The target is a blue (type 1) copper domain-containing protein from Planctomycetota, possibly one domain of it: MLNKLKFAFISLMAAGLSFCLGNVSTAYDEPPATVIVQVIALGAPIEHADVSVGDNSDTTGHNGNKVFQVHRGTYTVSCSGPHGGSGSTEITVNPGEITQVTFDLGAEGLHASGGH

The starting binder is an 89-residue minibinder: GFTSSYDEDGNRISTRVEDNPDGSKDYKAFRLSKSGKLQQFDVKVDKNGNLSVRVYELDPDDDSYDLDPSDFEFYYDPDTGELTIYERQ

Structure prediction before any mutation:
């Protein structure tokens, strides 16, 4: 059976008439895709991991996430943990998509190898 | 993978449902408002139809933080497998 998720939002004041002014074609004004990069190690979120989507890079926050907005296309998504571990994958995103890429760095991603 | 759509108010929705061997289901959904607010809904439905929910707001500048699940209503139809989420004021 196909499972469906339906959102219904009840706003106290949803009144508002929005007009799209002008006849601007939306063909070249496509909405960006949203890529959420998540980095965990054995279920624990990893803060301060280096992450990238194509040429865009940043670091993960407290919950192990970082959000990127990119135009449609194919991107290499990668991460490097602050204590070790890394991952890389390739994704293709379409206009307006929201997707999550999760890297689990395993035990290496936790206070890994001090060799002590 | 994720399936994209729009909700009744025109916000972008992306959803994924995974069936587990024990008969439970994991729903994951993202909702992006026109103002740029990104919400994540993690809902597990056990084999008996009981729901466990976590709700987050993903903020590009401040990372992410938990939202109160009581700000939402969750309805699951076991016959169709449809999960409906309402946001309260």
């Amino acid at each position: 059976m196909l499972n469906k998720l339906k959102f219904a939002f009840i706003s106290l004041m949803a009144a508002g008439l929005s007009f799209c002014l002008g006849n601007v074609s939306t063909a070249y004004d496509e909405p960006p895709a949203t890529v959420i990069v998540q980095v965990i190690a054995l279920g624990a979120p990893i803060e301060h991991a280096d992450v990238s989507v194509g040429d865009n890079s940043d670091t993960t926050g407290h919950n192990g996430n970082k959000v990127f907005q990119v135009h449609r296309g194919t991107y290499t998504v990668s991460c490097s943990g602050p204590h070790g571990g890394s991952g890389s994958t390739e994704i293709t995103v379409n206009p307006g998509e929201i997707t999550q890429v999760t890297f689990d760095l395993g035990a290496e991603g936790l206070h890994a190898s001090g060799g002590h | 993978g994720f399936t994209s759509s729009y909700d009744e108010d025109g916000n972008r929705i992306s959803t994924r449902v995974e069936d587990n061997p024990d008969g439970s289901k994991d729903y994951k959904a993202f909702r992006l408002s026109k103002s740029g607010k990104l919400q994540q809904f993690d809902v597990k439905v056990d084999k008996n139809g009981n729901l466990s929910v976590r709700v987050y707001e993903l903020d590009p500048d401040d990372d992410s933080y938990d939202l109160d699940p009581s700000d939402f209503e969750f309805y699951y139809d076991p016959d169709t497998g449809e999960l409906t989420i309402y946001e309260r004021q």

Proteins of this family typically carry electrons by means of a bound copper ion. Everything described here, complexes and affinities alike, comes from computational prediction; none of it was measured in an assay.

The site on the target has two parts. One is a strand surface, with T34, I36 and Q38 on one strand, N65, K66, V67 and Q69 on another, and I98, T99 and Q100 on a third. The other is the leading segment, L2 to F9, which alternates between greasy residues (L5, F7, F9) and lysines (K4, K6). In the starting model, the binder's F30, L38 and L58 lie against the strand surface, where they meet I36 together with V67, I98 or Q100. Its second and last strands run beside the leading segment, and the last strand adds backbone hydrogen bonds to K4, K6 and A8. At the rim, D63 and S64 of the binder face the target's G61, H62 and N63.

The first design combines three swaps, L38Q, L83F and Y86F. In the starting design L38 sits against the target's I36 and V67, L83 rests on L5 while its backbone pairs with K4 and K6, and Y86 lies on A8. Predicted affinity is far lower, and the starting design remains the working design. The model no longer places the binder with confidence, so no new contacts can be read. A likely contributor is the polar amide of Q38 facing two greasy residues, though the three swaps cannot be separated.

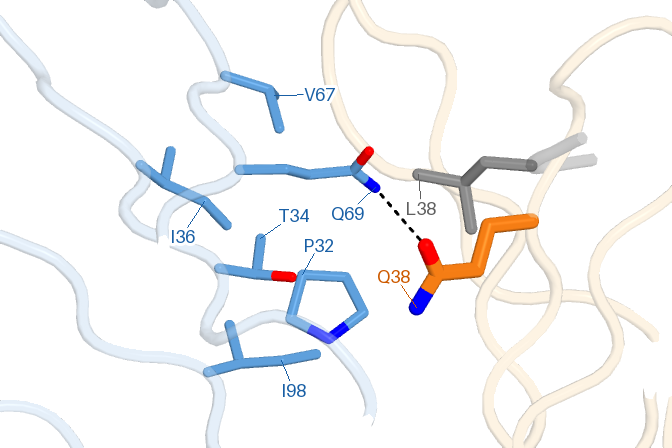
Close-up of L38Q, with the old side chain in gray, the new one in orange and the target's residues, including I36, V67 and I98, in blue. Each close-up shows one of several predicted models, with close polar atoms joined by dashes; only those that persist from model to model count as bonds in the text.

The next design carries I13V alone. I13, on the second strand, lies against the target's F7. Predicted affinity is essentially unchanged, and the swap is not kept. The shorter V13 loses steady contact with the target; elsewhere R12 gains contact with I98, while D63 gives up G61 and its hydrogen bond to the backbone of H62. The contact with F7 probably contributes little by itself.

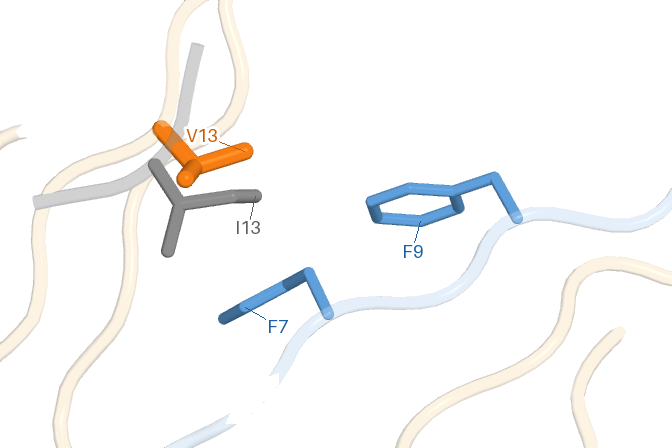
Close-up of I13V beside the target's F7 and F9.

Q39R changes a fourth-strand residue that has no steady contact with the target. Predicted affinity is lower, and Q39 stays. The new complex is not confidently modelled, and since Q39 touches nothing consistently, the contacts do not explain the loss.

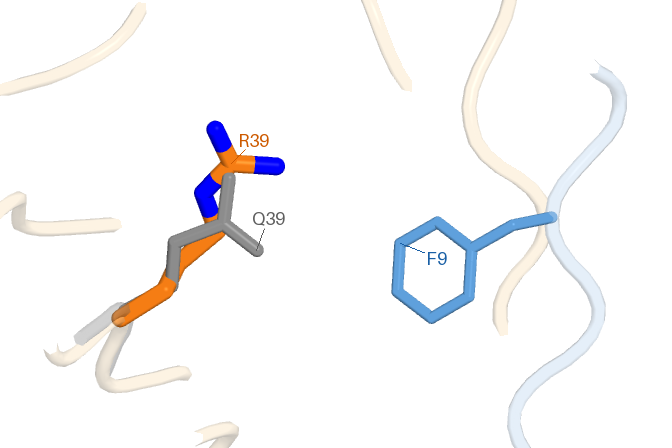
Close-up of Q39R near the target's F9, with the variant laid onto the earlier design's pose.

Y27F removes a hydroxyl from a third-strand residue that only grazes the target's N3 and K4. Predicted affinity stays level, so the working design does not change. F27 makes no steady contact, the pose shifts, and I85 loses its contact with L5. The hydroxyl at this edge seems dispensable.

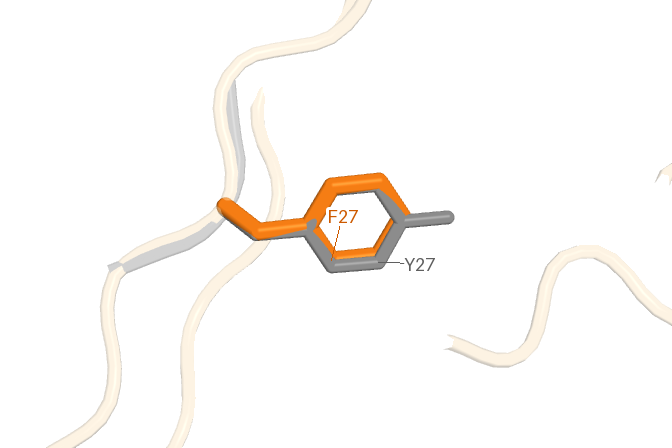
Close-up of Y27F, with the old binder laid onto the new pose and no target residue close enough to be drawn.

In E82T the old residue, on the last strand, lies against the target's K4 and forms a salt bridge with K6. Predicted affinity again barely moves, and E82 is retained. T82 comes only marginally near F9, the pose shifts, and I85 once more lets go of L5. Losing a salt bridge at no visible cost suggests that this charge pair adds little in the model.

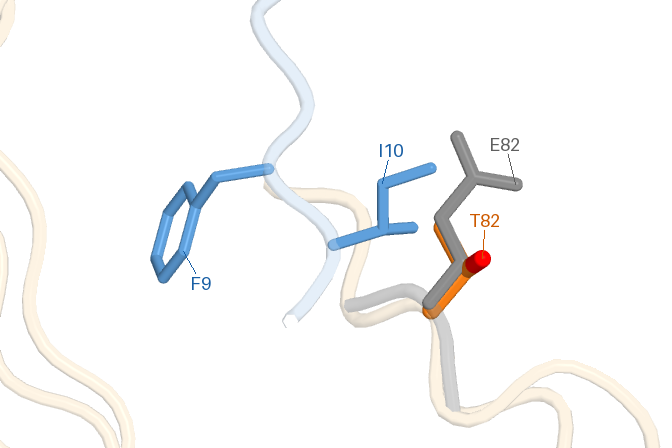
Close-up of E82T near the target's F9 and I10, with the old binder laid onto the new pose.

Three swaps come together in the next design: F2L, Y27F and L83A. F2 lies against the target's Q100, Y27 brushes N3 and K4, and L83 covers L5 while its backbone pairs with K4 and K6. Predicted affinity is lower, and none of the three is carried forward. The binding pose is too uncertain to yield contacts. Y27F is neutral alone, so the loss more likely comes from the smaller side chains at 2 and 83, singly or jointly.

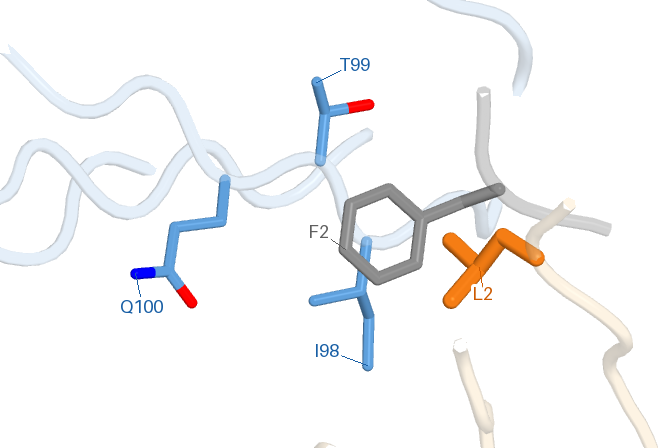
Close-up of F2L beside the target's I98, T99 and Q100.

Another triple design joins D7E, K28E and Q39V. D7 is marginally in reach of the target's F7 and F9, K28 hydrogen-bonds to Q100, and Q39 has no steady contact. This design, too, has lower predicted affinity, and the working design stands. Its interface cannot be read with confidence. K28E reverses a charge next to Q100, which may matter, but nothing here isolates it from the other two swaps.

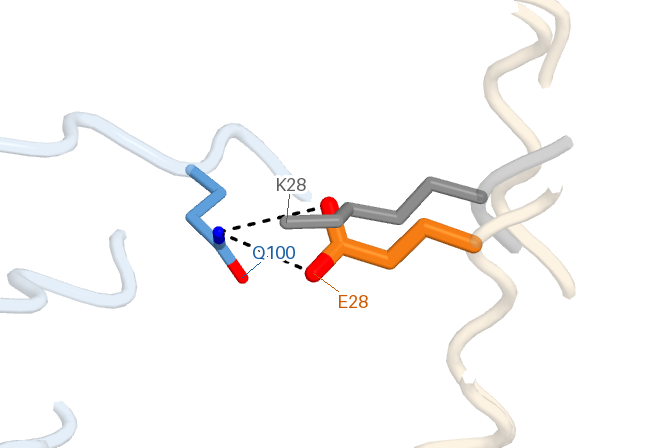
Close-up of K28E beside the target's Q100.

L32Q exchanges a greasy third-strand residue, lightly in contact with the target's T34 and I98, for a polar one of similar size. Predicted affinity is lower, and L32 is kept. The model gives no dependable placement for Q32. A plausible reason is that an amide suits the neighbourhood of I98 less well than a nonpolar side chain.

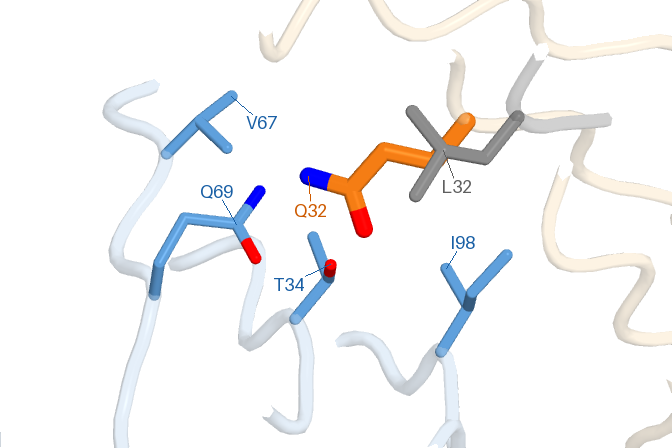
Close-up of L32Q near the target's T34, V67, Q69 and I98, with the variant laid onto the earlier design's pose.

The next design makes the swaps S4N, I13V and P60K in one step. S4, on the first strand, is only loosely in contact with the target's E97 and I98; I13 lies against F7; and P60, in a loop, gives a backbone hydrogen bond to K66. Predicted affinity is higher, and this becomes the working design with all three swaps. N4 now rests on E97, and its side chain hydrogen-bonds to the backbone of I98. V13 has only slight contact with L5, K60 keeps the backbone bond to K66, and R12 and E82 gain contacts with I98 and A8. I13V is neutral alone, so the gain probably depends on S4N, P60K or the combination. The longer, polar N4 offers a visible reason, but P60K is never tested separately.

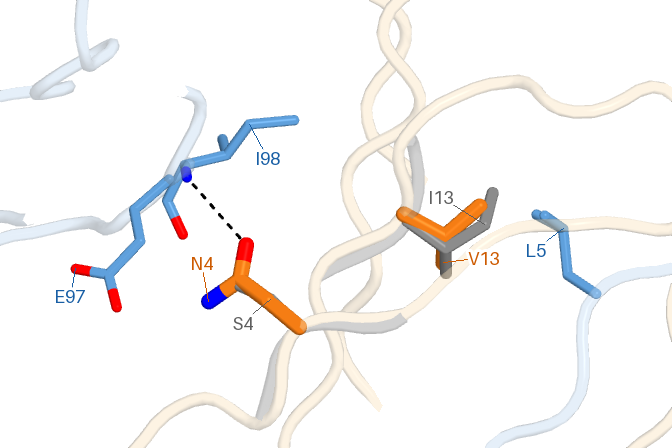
Close-up of S4N and I13V with the target's L5, E97 and I98, the old binder laid onto the new pose.

On this new background, S14E, R31Q and E87D are combined. S14 touches the target's I98 and hydrogen-bonds to its backbone, R31 lies on L5, and E87 pairs with N3 through its backbone. Predicted affinity is far lower, and all three swaps are dropped. The complex is no longer confidently placed. The larger, charged E14 against greasy I98 is one plausible cause, but the other two swaps may share the blame.

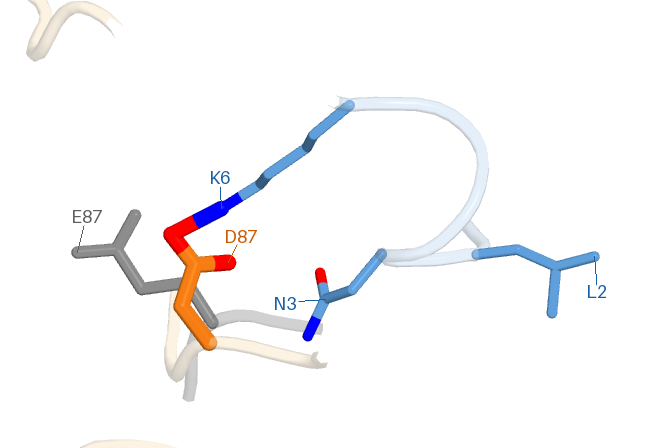
Close-up of E87D near the target's L2, N3 and K6.

D9N neutralises a loop residue without steady target contact. Predicted affinity holds steady, and D9 remains. N9 makes only slight contact with K4, so the charge at this position appears to matter little.

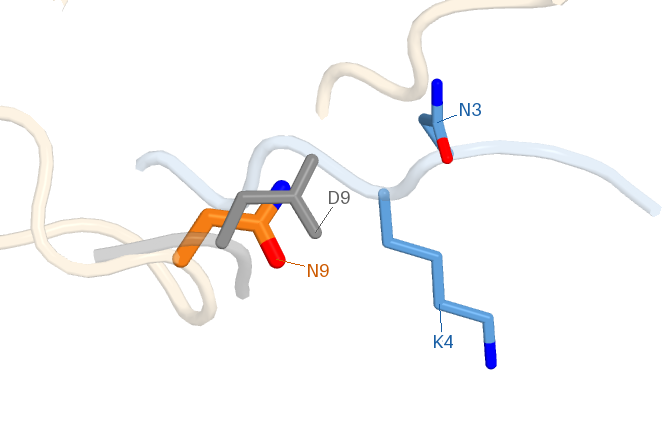
Close-up of D9N near the target's N3 and K4.

L83W replaces a leucine that, in the current working design, only skims the target's F7. Predicted affinity drops far below that of the working design, which keeps L83. No reliable set of contacts comes with W83. The much larger aromatic side chain may be too bulky for this part of the interface.

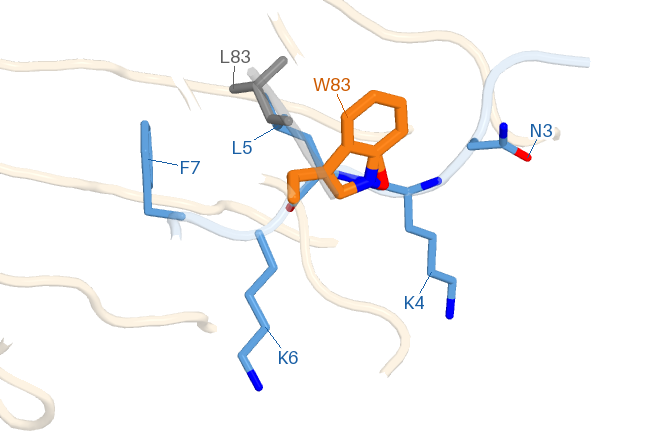
Close-up of L83W among the target's N3, K4, L5, K6 and F7.

T84I, one residue along the same strand, swaps a side chain with no steady target contact for a greasier one. Predicted affinity is about the same, and the swap is set aside. I84 finds no steady partner either, and E82 loses its contact with A8. Added greasiness probably has little to act on where the target is out of reach.

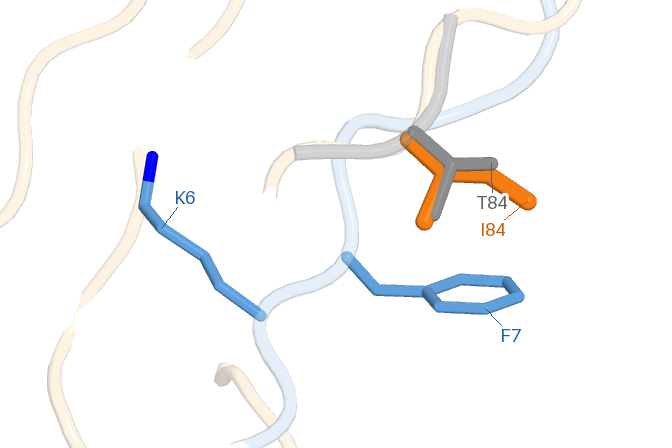
Close-up of T84I near the target's K6 and F7, with the old binder laid onto the new pose.

K28R keeps the positive charge but changes the group that carries it. K28 hydrogen-bonds to the target's Q100. Predicted affinity is higher, and R28 joins the working design. R28 keeps the bond to Q100 while the pose shifts; D63 loses its hydrogen bond to the backbone of H62, and E87 its backbone pairing with N3. The listed contacts do not account for the gain, although arginine's larger polar head may suit the glutamines here.

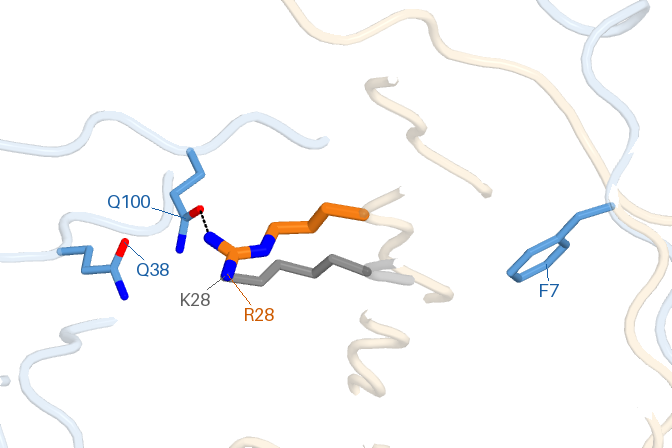
Close-up of K28R beside the target's F7, Q38 and Q100.

D62S removes a charge from the sixth strand. D62 forms a salt bridge with the target's K66 and hydrogen-bonds to the backbone of V67, although the target's D58, of like charge, is also close. Predicted affinity is lower, and D62 is kept. S62 retains only faint contact with N65 and K66; the pose shifts, and D63 gains hydrogen bonds to H62 that do not make up the difference. The likeliest reason is the lost attraction to K66, which seems to outweigh any relief from D58.

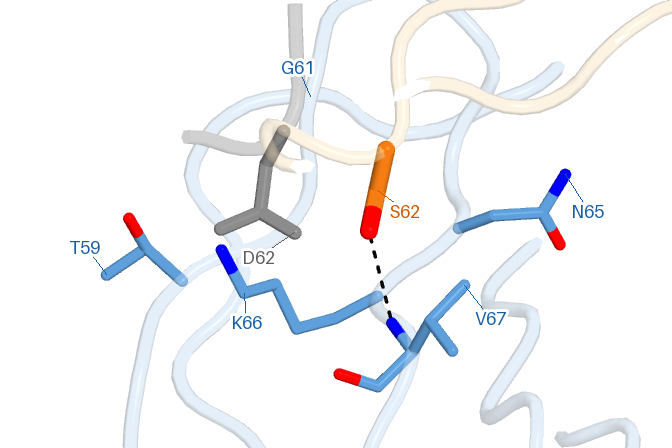
Close-up of D62S with the target's T59, G61, N65, K66 and V67.

S14A trims a single hydroxyl from the second strand. S14 touches the target's I98 and hydrogen-bonds to its backbone. Predicted affinity is higher, and A14 enters the working design. The hydrogen bond disappears while the contact with I98 remains. A small nonpolar side chain probably suits I98 better than a polar one, enough to offset the lost bond.

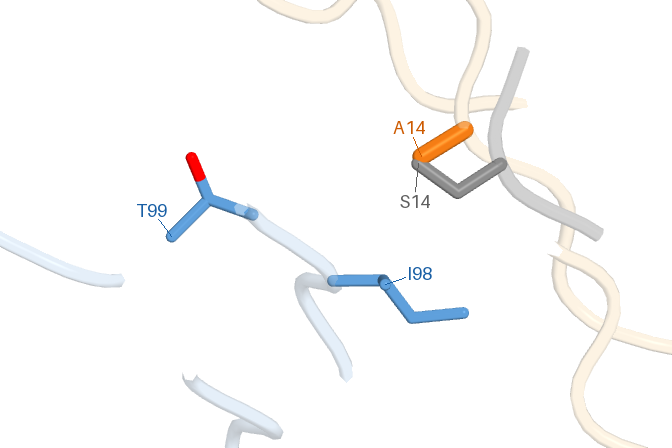
Close-up of S14A beside the target's I98 and T99.

K44T alters a fourth-strand residue that has no steady contact with the target. Predicted affinity is unchanged, so K44 stays. T44 also lacks a steady contact, while E8 and Q89 elsewhere gain contact with K4 and M1. Those additions bring no predicted benefit.

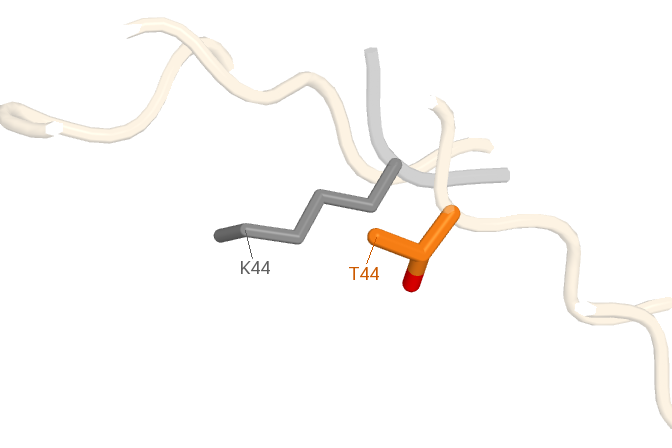
Close-up of K44T, with no target residue close enough to be drawn.

The best design overall is therefore the one that carries S4N, I13V, P60K, K28R and S14A: GFTNSYDEDGNRVATRVEDNPDGSKDYRAFRLSKSGKLQQFDVKVDKNGNLSVRVYELDKDDDSYDLDPSDFEFYYDPDTGELTIYERQ

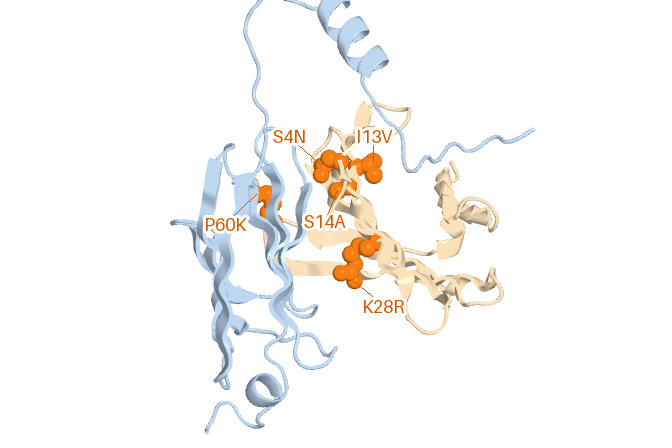
The whole final complex, with the target in pale blue, the binder in pale orange, and the side chains that differ from the start shown as orange spheres.

Its predicted affinity is far higher than that of the starting design, and its interface is confidently modelled. F30, L38 and L58 still cover the strand surface, and R28 now hydrogen-bonds to both Q38 and Q100. Along the leading segment, T15, A29 and L83 meet F9.

What the predictions favor for this target is, first, a greasy centre. F30, L38 and L58 supply it against I36, V67, I98 and Q100. F30 and L58 are never varied, so their importance is inferred from contacts alone, and the case against a polar residue at 38 rests on a combined design. L32 is better supported, since glutamine alone lowers predicted affinity there. Position 14, facing I98, favors something small and nonpolar: alanine improves on serine, while glutamate appears only in a combination that does far worse.

Around that centre, polar groups seem to help where they have a definite partner. N4 reaches E97 and the backbone of I98, though its benefit is not separated from that of K60. Position 28 favors arginine over lysine beside Q38 and Q100, and glutamate fares poorly there only in company. An acid at 62 is worth keeping for K66. Not every charge pair is worth as much, since E82 can lose its salt bridge with K6 without visible cost.

Along the leading segment, leucine at 83 is the safest choice. Tryptophan alone is strongly disfavored, and phenylalanine and alanine occur only in combinations that do worse. F2, beside Q100, is also best left alone, though its one replacement is likewise part of a combination. Positions 9, 27, 44 and 84 tolerate the single swaps tried and offer little gain, as does valine at 13. Q39 is a caution: it has no steady contact, yet arginine there lowers predicted affinity, so distance from the target does not make a position free to change.